# Reading a nanobody interface one swap at a time

The target is a LamB/YcsF family protein from Sporidiobolaceae.

Target sequence: MPLDASLNCDAGESFAQYTIGDDENLFPLVSLVNAACGFHGSDFDVMAKTVALARQHGVACGAHPSLPDQQGFGRRVMHLPPDSYRNCLLYQVAALVGFLKVEGLPLSHIKPHGQAYVMAARDLDLAQQIAKVAKLYGVPVLGLPGTAHQRPASSKAPSSSPNGPYVDVLYSDEGNLLAPRSAALRDPVTPDDVYKRARRLIETGTWTSKSGEKELSFPEGTTKVSICVHGDFPGAVDVAGAVRRAIDDVKKGVVQAA

Starting nanobody, numbered sequentially along the chain: EVQLLESGGGEVQPGGSLRLSCAASGFTLSSYTMSWYRQAPGKQREWVSTINPDGDISYAESVKGRFTISRDNAKNTLYLQMSSLRAEDTAVYYCAKGGLEKDGGIFWRKIYWGQGTLVTVKP

Folding the sequences together gives this model.
Amino acid sequence: MPLDASLNCDAGESFAQYTIGDDENLFPLVSLVNAACGFHGSDFDVMAKTVALARQHGVACGAHPSLPDQQGFGRRVMHLPPDSYRNCLLYQVAALVGFLKVEGLPLSHIKPHGQAYVMAARDLDLAQQIAKVAKLYGVPVLGLPGTAHQRPASSKAPSSSPNGPYVDVLYSDEGNLLAPRSAALRDPVTPDDVYKRARRLIETGTWTSKSGEKELSFPEGTTKVSICVHGDFPGAVDVAGAVRRAIDDVKKGVVQAA
Amino acid sequence: EVQLLESGGGEVQPGGSLRLSCAASGFTLSSYTMSWYRQAPGKQREWVSTINPDGDISYAESVKGRFTISRDNAKNTLYLQMSSLRAEDTAVYYCAKGGLEKDGGIFWRKIYWGQGTLVTVKP
């Protein structure tokens, strides 16, 4: 049975006079956005604009908090003690919730950005801190399939679900994300490749690792997924469009040529 | 049950005009984000225009100044007035109903599509 799939992307990552991504063309295509919360990207004016776009297009808006490293776009390793890690996320989520309230929108979910996300995939202590923040707001954590992101939801913090696999980056044989931003720029996927990956993922619940030697899958019993696309990658709008078409074609029963 | 029925497509000369209609049933049109999309042969479906419940309107850059989205709440109908049509506007045009729904513990936008109406701009 095909999975019930949606499309999410990172958004609102501009700040000051710098434009990152293409929010105005992404919002019409996506089901959910992960709104930057001011540490890796965004500022108070960009945050207001991001939430207004979510209202304009009727898109679900979740928090995209990061480690406090704007110069590294939240993608460099930075170690915080677990309590400080939780407070770092809480600070940012609370800021976005204020702007959501202005527009009369609910907080949809939490999906950390960059190394905050990647480190927590392999560290249950950090994953537990994300889950604590999510529980406070009564929202799920959108996490990487089969990683520590899901363990607090299944054992201690049941607000975590659904899985958020990527189709615009590569995976290790262990299921970890491999693509630093620069690697994605060197080996971009085409919209046709993305469509095929998304169709396979939705219809079979599987995808392959970079080596081609490992078939990866969702945890048993998965029925819902939200396919992630990086909003700051070149060609993100075309990639998001390909995922949107894949989701819609599966729902309509369009047969894929072999 | 949500139903969307597009009409008003046809053949037109370059520079010409058409008005597309989307009759909605099973919901109150003005309570939801409503959009037009289009799909040219061999291409991906692309967004054209959106009107939200507050009446705020947005357009894709390729159609700004040429297309106007509107709605008639009494008729529960969405419109797309197209002018200064070009060959590149040839496509099947789709009406779409969106809106936030909570499902599986998460809010997300669900999109419901009409069947489409063909617009052909002669070369």

All structures and outcomes here are computed predictions, and none has been tested in the lab.

## 1. F107W+R109Q

The first variant combined F107W+R109Q in the nanobody's CDR3 loop and ranked lower than the starting design. Trp107 did what Phe107 had done, resting against the target's Pro106 and Ser108.

Arg109 had hydrogen-bonded to the target backbone at Phe27, Pro28 and Val30. The shorter, neutral Gln109 reached the backbone of target His57 instead. Arginine suits a cluster of backbone oxygens, so its loss was the likelier cause, though the paired swaps left that open.

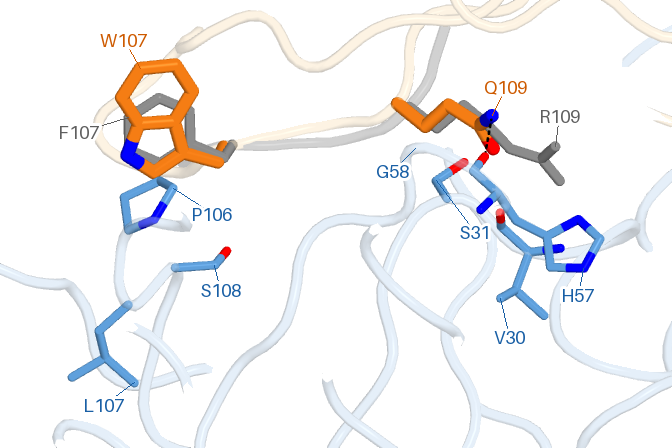
F107W+R109Q, with old side chains in gray, new ones in orange and target residues, including Val30, His57 and Pro106, in blue. In every panel, a dashed line is a polar contact in that particular model; only those that persist from model to model count as bonds in the text.

## 2. W108E

W108E, also in CDR3, gave a far better predicted binder and became the best design so far. Trp108 had lain across the target's Asp4, Ser6 and Leu32. Glu108 kept the Leu32 contact and formed a salt bridge with target Lys224.

That pairing probably outweighed the like charges now sitting close together: Glu108 near target Asp4, and the binder's Lys110 near Lys224.

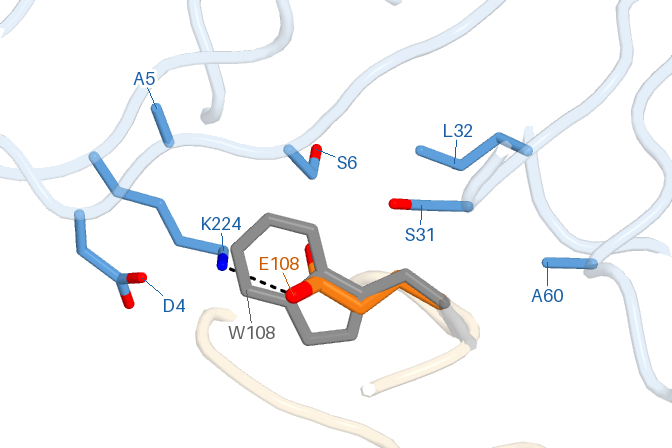
W108E among the target's Asp4, Ser6, Leu32 and Lys224.

## 3. T33V

The CDR1 swap T33V was predicted to be very harmful and was dropped. Thr33 had leaned against target His57, but with valine there the nanobody could not be placed reliably on the target. Valine is about the size of threonine, with a methyl in place of the hydroxyl, and the contacts did not explain so large an effect.

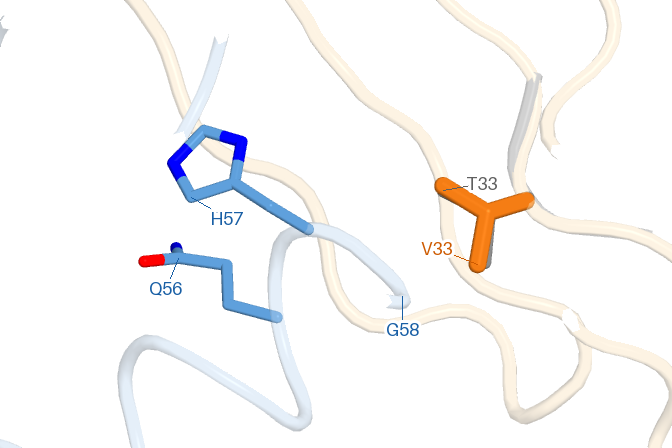
T33V laid onto the earlier design's pose, beside target Gln56, His57 and Gly58.

## 4. G104E+R109Y

With G104E+R109Y in CDR3, the design ranked far lower than the best so far. Gly104 had only grazed target Lys224, and Glu104 found no lasting partner.

The nanobody also adopted a different pose. Where Arg109 had held the target backbone around Phe27 to Ser31, Tyr109 lay against the target's Ala127, Gln128 and Ala148. Tyrosine cannot reproduce arginine's fan of hydrogen bonds, which may have released the loop, although Glu104 could share the blame.

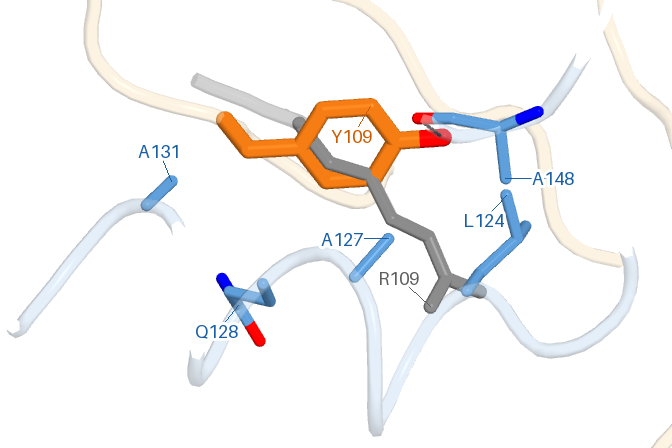
R109Y near target Ala127, Gln128 and Ala148, with the old binder laid onto the new pose.

## 5. T33L+D54Y

T33L+D54Y, spanning CDR1 and CDR2, made a much poorer predicted binder. Thr33 had touched target His57, and Asp54 had formed a salt bridge with target Arg55. The variant had no trustworthy pose from which to read new contacts. Leucine's bulk or the loss of the negative charge could each have been responsible.

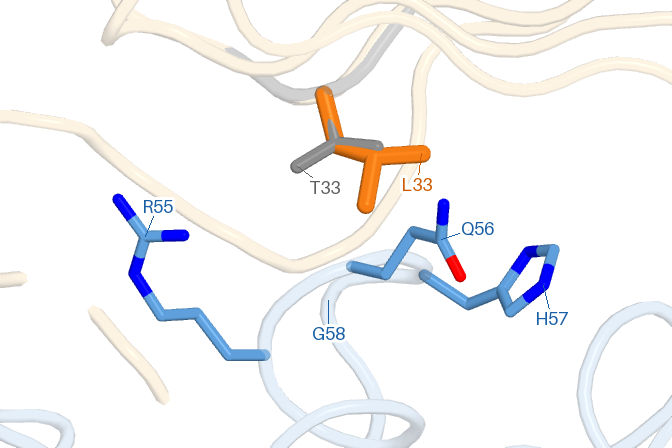
T33L laid onto the earlier design's pose, next to target Arg55, Gln56 and His57.

## 6. F107W

Added alone to the W108E design, F107W was predicted to be helpful and was carried forward. Like phenylalanine, tryptophan sat against the target's Pro106 and Ser108, with a backbone hydrogen bond to Ser108.

The partners were unchanged, but the broader ring may have covered the proline more fully. This result also pointed to R109Q as the trouble in the first variant.

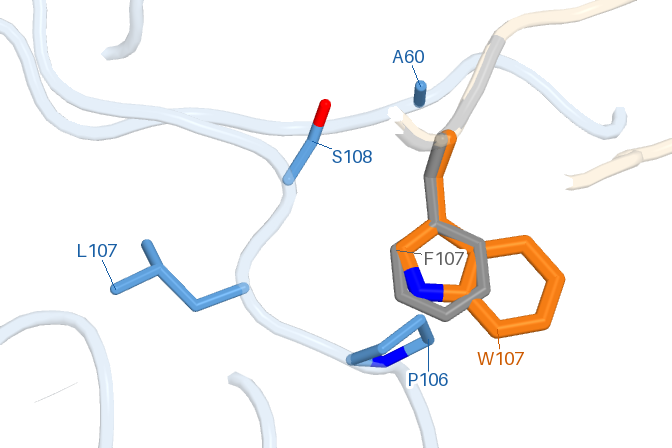
F107W beside target Pro106, Leu107 and Ser108.

## 7. E108W

E108W restored the original tryptophan and ranked far lower than the best design so far, now W108E+F107W. Trp108 touched the target's Ser6 and Leu32 but could not replace glutamate's salt bridge to Lys224. Elsewhere, the binder's Arg109 gained a backbone hydrogen bond to target Ser31, while its Ser58 stopped nestling against target Gln56. Charge appeared to matter more than bulk at position 108.

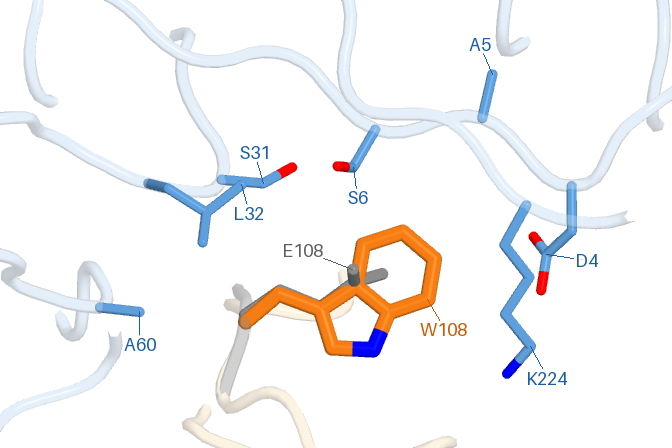
E108W with the target's Ser6, Leu32 and Lys224.

## 8. D56I+R109Q

Pairing a CDR2 swap with a CDR3 swap, D56I+R109Q produced a poorer predicted binder. Ile56 retained Asp56's backbone hydrogen bond to target Gln56 and also pressed against that residue, while the binder's Ser58 lost its close fit there.

Gln109 still bonded to the target backbone at Val30 and Ser31, but gave up arginine's bonds to Phe27, Pro28 and His57. R109Q was again the likely culprit, though again it was not isolated.

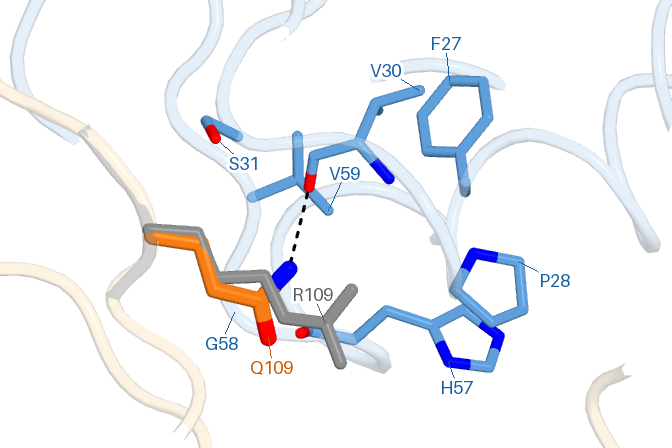
R109Q among target Phe27, Pro28, Val30, Ser31 and His57.

## 9. E108R

Reversing a CDR3 charge with E108R was predicted to be very harmful. Arg108 kept the contact with target Leu32 and traded electrostatic partners, forming a salt bridge with target Asp4 while facing the like charge of Lys224. The binder's Asn52 also eased away from target Gln56.

With both an acid and a base nearby, either charge might have seemed plausible. The result suggested that Lys224 was the partner worth satisfying.

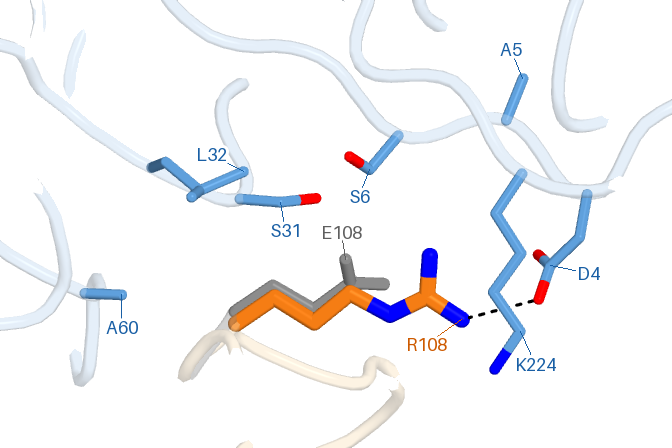
E108R with the target's Asp4, Leu32 and Lys224.

## 10. L100Y+I106Y

The CDR3 variant L100Y+I106Y ranked far lower and was set aside. Tyr100 kept leucine's contacts with the target's Val59, Ala60 and Pro106, adding Gly58 and Leu105. Tyr106 kept isoleucine's contacts with target Leu32 and Pro140, lost His109, and reached Pro162 and Lys224.

Touching more of the target did not help, and the contacts gave no clear reason. One or both rings may have fitted poorly where the smaller aliphatic side chains had sat.

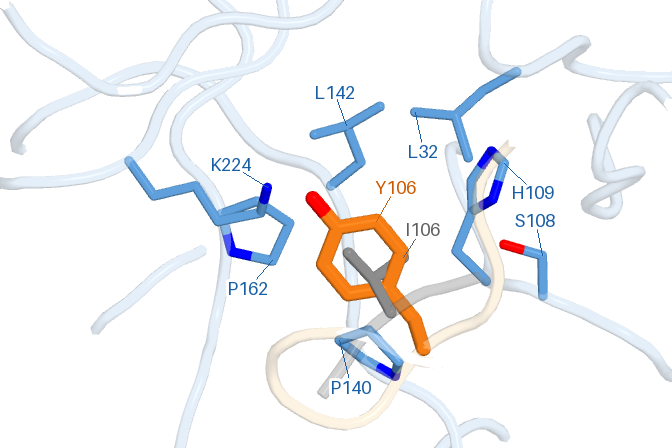
I106Y among target Leu32, His109, Pro140, Pro162 and Lys224.

## 11. T33V+G98S

T33V+G98S, in CDR1 and CDR3, yielded a better predicted binder and became the best design so far. Val33 rested on target His57 as threonine had. Ser98 brushed the same histidine, whereas Gly98 had made no consistent contact. The binder's Thr50 gained a hydrogen bond to His57, while its Ser58 sat less snugly against target Gln56.

T33V alone had fared very badly in variant 3, so its effect seemed to depend on context. Ser98 may have helped organize the residues around His57, but Trp107 had also arrived since then.

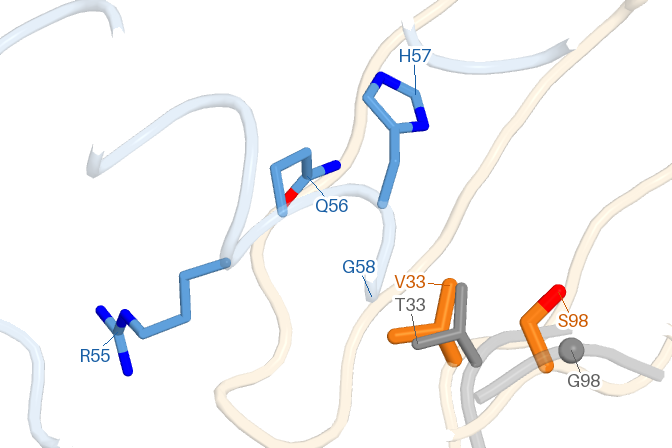
T33V+G98S near target Gln56, His57 and Gly58.

## 12. D54E

In CDR2, D54E was predicted to be harmless but brought no gain, so Asp54 stayed. Both acids formed a salt bridge with target Arg55, whose long, flexible side chain could presumably accommodate glutamate's extra carbon.

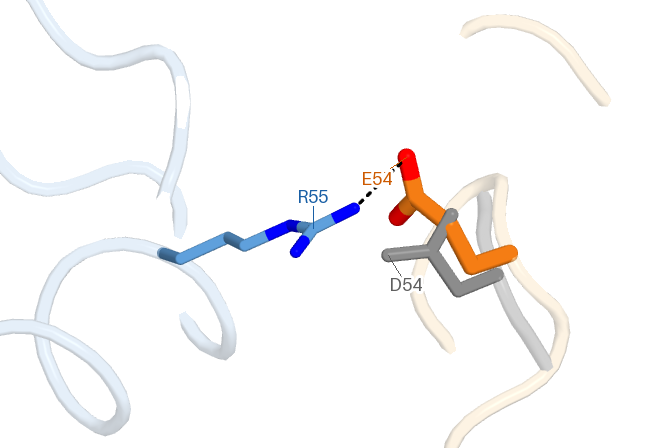
D54E beside target Arg55.

## 13. G104H

The CDR3 swap G104H ranked about the same as the best design so far and was not kept. Gly104 had skimmed the target's Ser161 and Lys224, and His104 settled more firmly against Lys224. That added contact apparently counted for little.

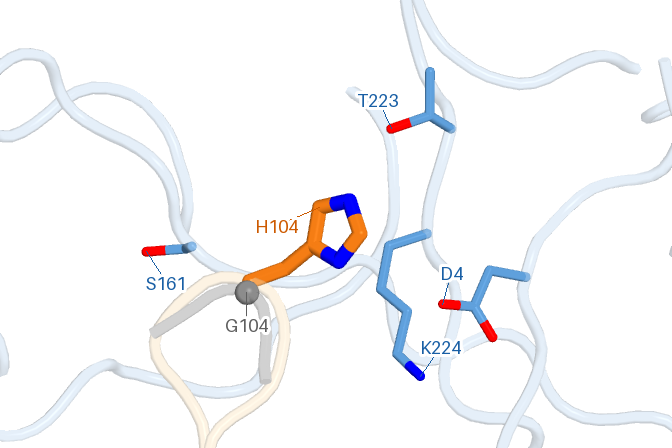
G104H near target Ser161 and Lys224.

## 14. E108W

Repeated with Val33 and Ser98 in place, E108W made a poorer predicted binder. Trp108 again lay against the target's Ser6 and Leu32 at the cost of the Lys224 salt bridge. The binder's Lys110 no longer sat close to that target lysine, but any relief from repulsion seemed too small to compensate.

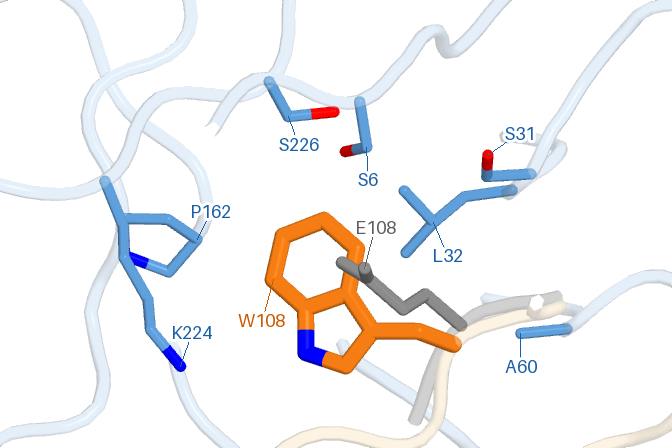
E108W among target Ser6, Leu32, Pro162 and Lys224.

## What the target wants

The best design overall was variant 11, carrying T33V+G98S+F107W+W108E. It ranked far higher than the start, with a confidently predicted interface.

Final sequence: EVQLLESGGGEVQPGGSLRLSCAASGFTLSSYVMSWYRQAPGKQREWVSTINPDGDISYAESVKGRFTISRDNAKNTLYLQMSSLRAEDTAVYYCAKSGLEKDGGIWERKIYWGQGTLVTVKP

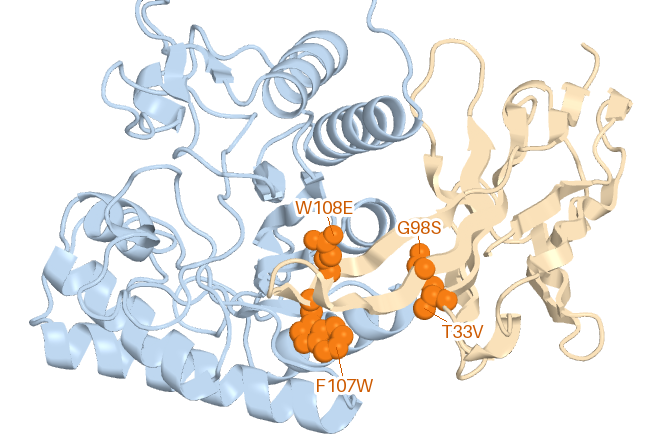
The final complex, with the target in pale blue, the binder in pale orange and the side chains of T33V+G98S+F107W+W108E as orange spheres.

The predictions most clearly favored glutamate at binder position 108, paired with target Lys224. Tryptophan was preferred at 107, against target Pro106. The best designs also kept Arg109, bonded to the target backbone around Phe27 to Ser31, and the aliphatic Leu100 and Ile106, though these were only changed in paired swaps.

Around target His57, the predictions favored Val33 together with Ser98, supported by the binder's Thr50. Either acid served at position 54 opposite target Arg55, and the polar Asn52 and Ser58 bonded to target Gln56. The framework's Tyr37, Gln44, Trp47 and Trp113 also met the target but were never varied.

The predictions argued against tryptophan or arginine at 108, and against Val33 without its accompanying swaps. More tentatively, they discouraged replacing Arg109, combining Leu33 with Tyr54, or putting tyrosines at both 100 and 106.